# Reading a Designed Interface on CIAO1, One Mutation at a Time

The target is the probable cytosolic iron-sulfur protein assembly protein CIAO1, from Eumetazoa.

Target sequence: MKDSLVLQSRVPAHPDSRCWFLAWNPSGTLLASCGGDRKIRIWGTEGDSWICKSVLSEGHQRTVRKVAWSPCGNYLASASFDATTCIWKKNQDDFECVTTLEGHENEVKSVAWAPSGNLLATCSRDKSVWVWEVDEEDEYECVSVLSSHTQDVKHVVWHPSQELLASASYDDTVKLYQEEGDDWVCCATLEGHESTVWSIAFDPSGQRLASCSDDRTVRIWRQYLPGNEQGVACSGSDPSWKCICTLSGFHTRTIYDVAWCQLTGALATACGDDAIRVFEEDPGSDPQQPTFSLTAHLRQAHSQDVNCVAWNPKEPGLLASCSDDGEVAFWEYHQPAGL

Starting binder, a 94-residue minibinder: MPEFKNIEEIKEYAKKLEELENGQNLEGKLKLLKLYSEVLEYLGESDDVDKLWAKWHNETEDIAKAKGEEPAKAYAIGSINGFKKMIKEKLAEQ

All the structures and binding outcomes described here are computed predictions, not laboratory measurements.

## 1. Lys51Glu

The first mutant changed the binder's Lys51, on its third helix. In the starting design, which served as the template, this lysine formed salt bridges with the target's Asp305 and Asp324, hydrogen-bonded to Asn307 and lay against Trp20 and Tyr256. Arg18, another positive charge, was also nearby.

The mutant was far inferior by the score, so the template stayed. The model did not settle on a confident placement for the complex, leaving no contacts to interpret for Glu51. A likely reason is charge: glutamate would face two aspartates that lysine had paired with.

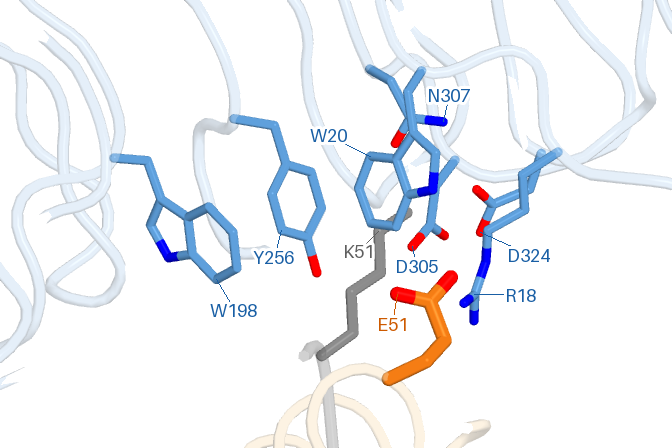
Lys51Glu laid onto the earlier pose, with the old side chain in gray, the new one in orange and target residues, including Trp20, Asp305 and Asp324, in blue. These views use one predicted model apiece and draw its polar contacts as dashes; a bond that most other predictions lack is treated as absent in the text.

## 2. Glu41Leu

Glu41 sits on the binder's second helix. Its backbone hydrogen-bonded to the target's Arg125 and its side chain rested on that arginine, but it also lay near Asp152, a like charge.

This mutant outperformed the template in silico and replaced it. The backbone bond to Arg125 remained, while Leu41 packed against Tyr170. Losing a negative charge beside Asp152 probably helped, though nearby contacts shifted too: the binder's Ser46 gained hydrogen bonds to Glu107 and packing on Phe81.

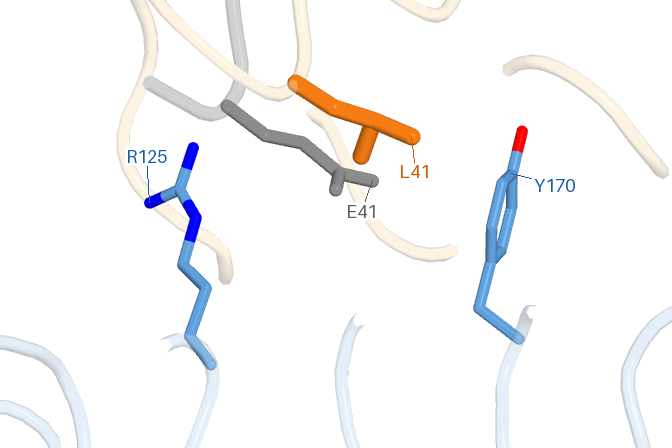
Glu41Leu beside the target's Arg125 and Tyr170.

## 3. Ser46Lys

Ser46 lies at the start of the third helix. In the new template it hydrogen-bonded to the target's Glu107 and Lys109 and touched Phe81.

Predicted affinity fell sharply with lysine here, and the mutation was dropped. Lys46 merely grazed Arg62, and the serine's contacts were gone. Elsewhere, the binder's Glu3 lost its salt bridge with Lys127. A long, positively charged side chain probably suits this spot poorly, with Lys109 and Arg62 close by.

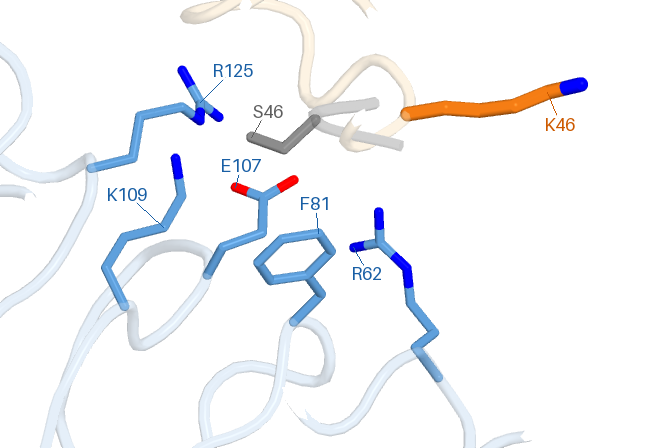
Ser46Lys in its surroundings on the target, including Arg62, Glu107 and Lys109.

## 4. Glu45Leu

Glu45 occupies the loop just before the third helix, where it packed on the target's Arg62 and formed a salt bridge with it.

The calculation disfavored leucine, and the template was kept. Leu45 held no lasting contact with the target. Leucine cannot offer Arg62 a charged or polar partner, which may account for the drop, but the binder also lost Glu3's salt bridge with Lys127 and residue 41's backbone bond to Arg125.

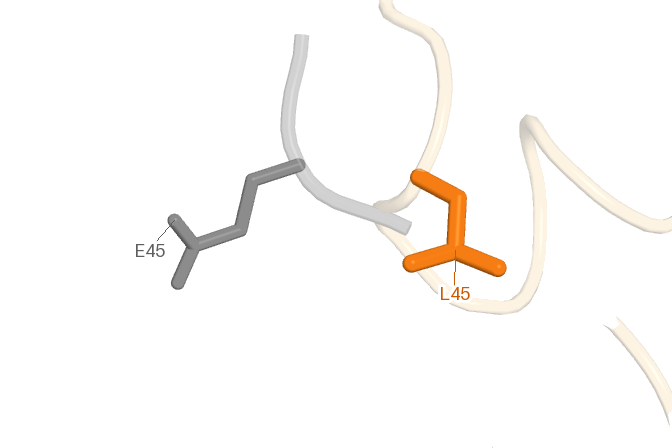
Glu45Leu, with the old binder laid onto the new pose; no target residue is close enough to be drawn.

## 5. Asn58Asp

Asn58, on the third helix, hydrogen-bonded to the target's Arg216 and packed on both Arg216 and Arg253.

Aspartate here was far inferior by the score, and Asn58 stayed in the template. Yet the new contacts look respectable: Asp58 formed a salt bridge with Arg216, packed on Arg253 and hydrogen-bonded to Thr254. Some contacts were lost elsewhere, including Glu45's salt bridge with Arg62, but the contacts alone do not explain so large a fall.

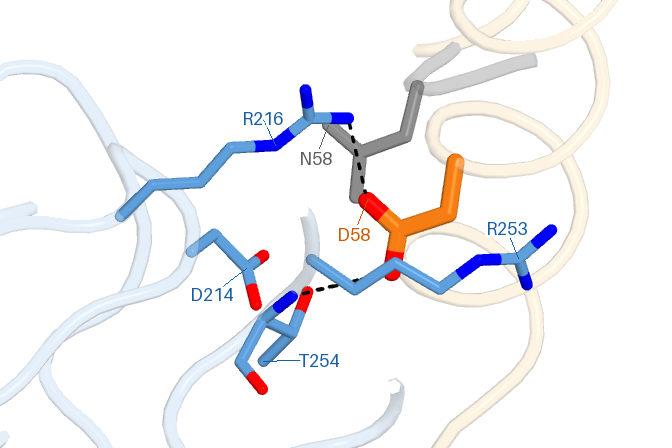
Asn58Asp near the target's Asp214, Arg216, Arg253 and Thr254.

## 6. Asn58His

The same position was changed again, from the same template, so the old contacts were once more those of Asn58 with the target's Arg216 and Arg253.

Histidine was favored by the calculation, and this mutant became the template. The His58 side chain hydrogen-bonded to the backbone of Asp214 and packed on Arg216, Arg253 and Thr254. Its larger aromatic ring, still able to hydrogen-bond, plausibly fills this area better than asparagine.

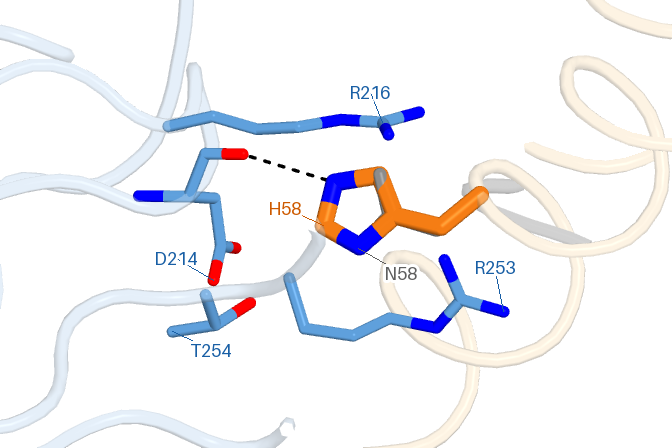
Asn58His with the target's Asp214, Arg216, Arg253 and Thr254.

## 7. Lys51Leu

This mutant returned to Lys51, which still bridged the target's Asp305 and Asp324, hydrogen-bonded to Asn307 and packed on Trp20 and Tyr256.

With leucine, predicted affinity fell a long way, and the template was unchanged. Leu51 kept the packing on Trp20 and Tyr256 and added Arg18, but both salt bridges and the hydrogen bond disappeared. The likely lesson is that greasy contact cannot replace a positive charge facing two aspartates.

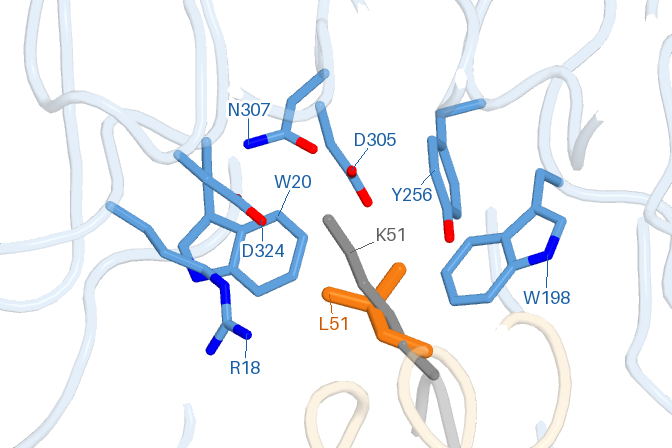
Lys51Leu among target residues including Trp20, Tyr256, Asp305 and Asp324.

## 8. Glu45Ile

Next came a second nonpolar replacement for the loop residue Glu45, which was again packing on the target's Arg62 and pairing with its charge.

Isoleucine underperformed in silico, so Glu45 remained. Ile45 made a backbone hydrogen bond to Arg125, but its side chain offered nothing in place of the salt bridge. As with leucine, the missing polar group is a reasonable suspect. Ser46 also lost hydrogen bonds to Glu107 and Lys109, so the blame may be shared.

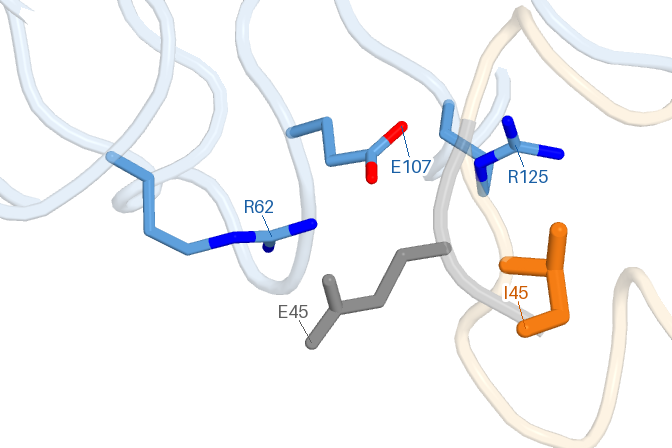
Glu45Ile near the target's Arg62, Glu107 and Arg125.

## 9. Leu41Arg

Leu41, introduced earlier on the second helix, packed on the target's Tyr170 while its backbone hydrogen-bonded to Arg125.

Arginine proved superior by the score and was carried forward. Arg41 kept both of those contacts and added a salt bridge with Asp152. It did so despite sitting close to three like charges, Lys109, Arg125 and Lys154. The pairing with Asp152 is the probable gain, since leucine could not provide it.

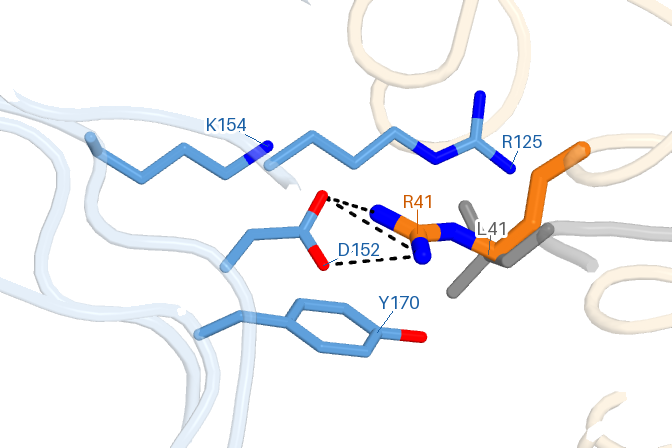
Leu41Arg with the target's Arg125, Asp152, Lys154 and Tyr170.

## 10. Glu45Gln

In the updated template, Glu45 formed a salt bridge with the target's Arg62, hydrogen-bonded to Thr63 and packed on Phe81.

Glutamine left the score essentially level, and the template was retained. Gln45 lost the salt bridge but preserved the contacts with Thr63 and Phe81. Staying polar at a similar size may be enough here, even without the charge.

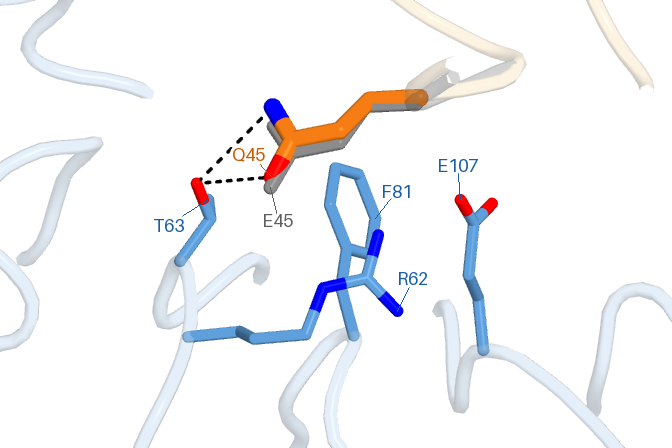
Glu45Gln beside the target's Arg62, Thr63 and Phe81.

## 11. Asp50Glu

Asp50, on the third helix, formed a salt bridge with the target's Lys154 and packed on Tyr170 and Trp198, with the like-charged Asp152 close by.

The calculation saw little difference, so Asp50 was kept. Glu50 reproduced every one of these contacts. Both side chains carry the same charge, and the extra length apparently neither helped nor hurt.

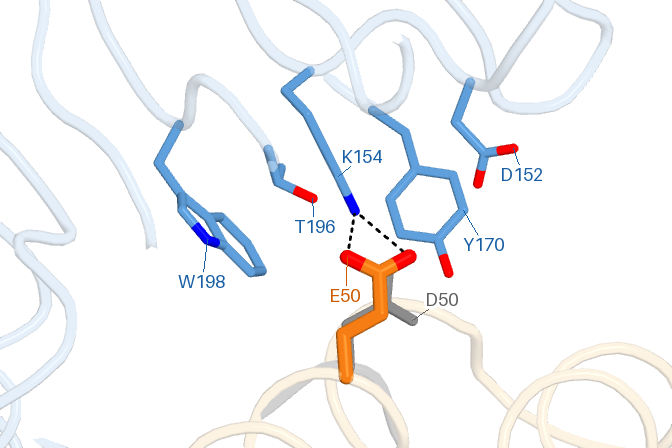
Asp50Glu with the target's Asp152, Lys154, Tyr170 and Trp198.

## 12. Asp48Thr

Asp48, also on the third helix, had a single partner, the target's Arg18, with which it formed a salt bridge.

Removing that charge hardly moved the score, and the template carried on unaltered. Thr48 made only marginal contact with Arg18 and Trp20. The salt bridge therefore seems to contribute little to the prediction, although Lys51 gained packing on Trp198 and Asp305 that could have offset its loss.

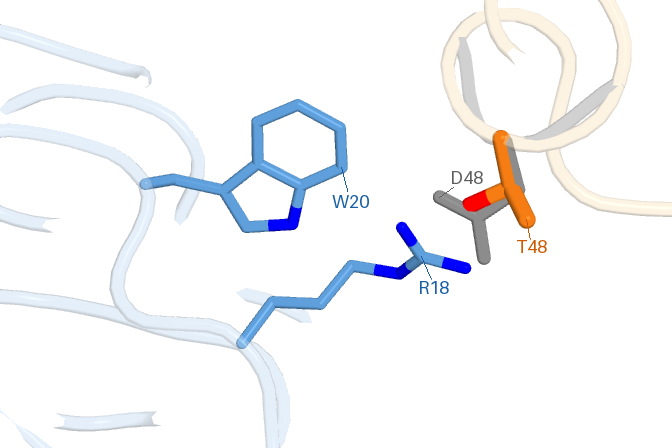
Asp48Thr near the target's Arg18 and Trp20.

## 13. Asp48Glu

Here the same aspartate, still paired with the target's Arg18, was lengthened rather than neutralized.

The result was again close to even, and Asp48 stayed. Glu48 kept the salt bridge and added packing on Arg18. The added reach brought no clear predicted benefit, in keeping with a position of modest influence.

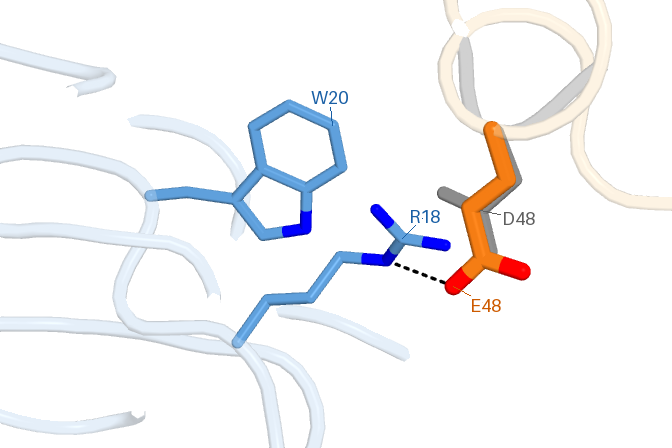
Asp48Glu with the target's Arg18 and Trp20.

## 14. Arg41Trp

This mutant replaced Arg41, which bridged the target's Asp152, packed on Tyr170 and hydrogen-bonded to Arg125 through its backbone.

Tryptophan was inferior by the score and was not adopted. Trp41 kept the backbone bond and packed on Arg125 and Asp152, but lost the salt bridge and the contact with Tyr170. An aromatic ring cannot supply the positive charge that Asp152 had been paired with, which probably explains the decline.

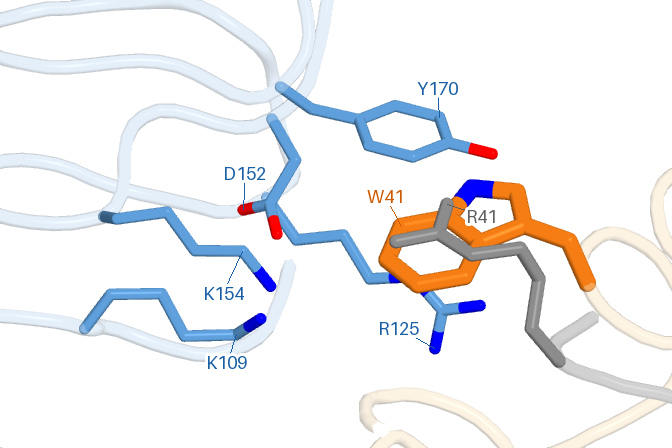
Arg41Trp near the target's Arg125, Asp152, Lys154 and Tyr170.

## The final design

The best design overall is the mutant from trial 9, which differs from the starting binder by Glu41Arg + Asn58His. Its predicted advantage over the start is large.

Final binder: MPEFKNIEEIKEYAKKLEELENGQNLEGKLKLLKLYSEVLRYLGESDDVDKLWAKWHHETEDIAKAKGEEPAKAYAIGSINGFKKMIKEKLAEQ

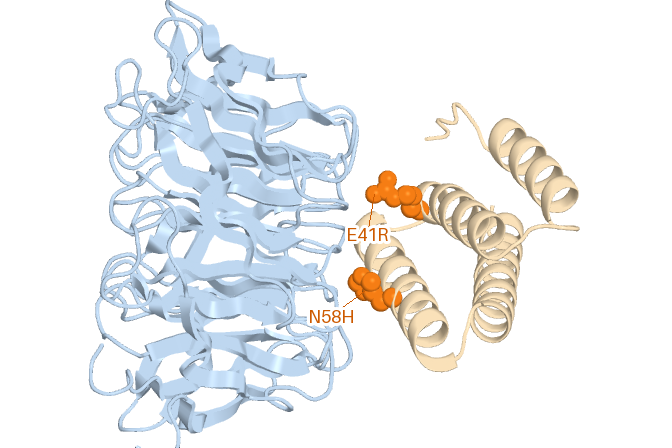
The whole final complex, with the target in pale blue, the binder in pale orange and the changed side chains, Arg41 and His58, as orange spheres.

## What this target wants from a binder

The predictions favor a binder that matches the target's charges point by point. Lysine at position 51 is the clearest case: it answers Asp305 and Asp324, and both an acid and a leucine there were heavily disfavored. At position 41 they favor arginine, which reaches Asp152 and Tyr170; leucine and tryptophan both scored below it, and the original glutamate trailed leucine.

Position 58 favors histidine against Arg216, Arg253 and Thr254, while aspartate is best avoided for reasons the contacts leave open. Position 45 favors a polar side chain, glutamate or glutamine, near Arg62 and Thr63 over leucine or isoleucine, though neighboring contacts changed in those mutants too. At position 46, small, polar serine suits Glu107 and Lys109; lysine was the only alternative tried.

Either acid serves at position 50, facing Lys154. Position 48 looks tolerant, with or without a charge for Arg18. Other modelled salt bridges, such as those from the binder's Asp47, Lys55 and Glu59, look sensible to keep, but no mutation tested them.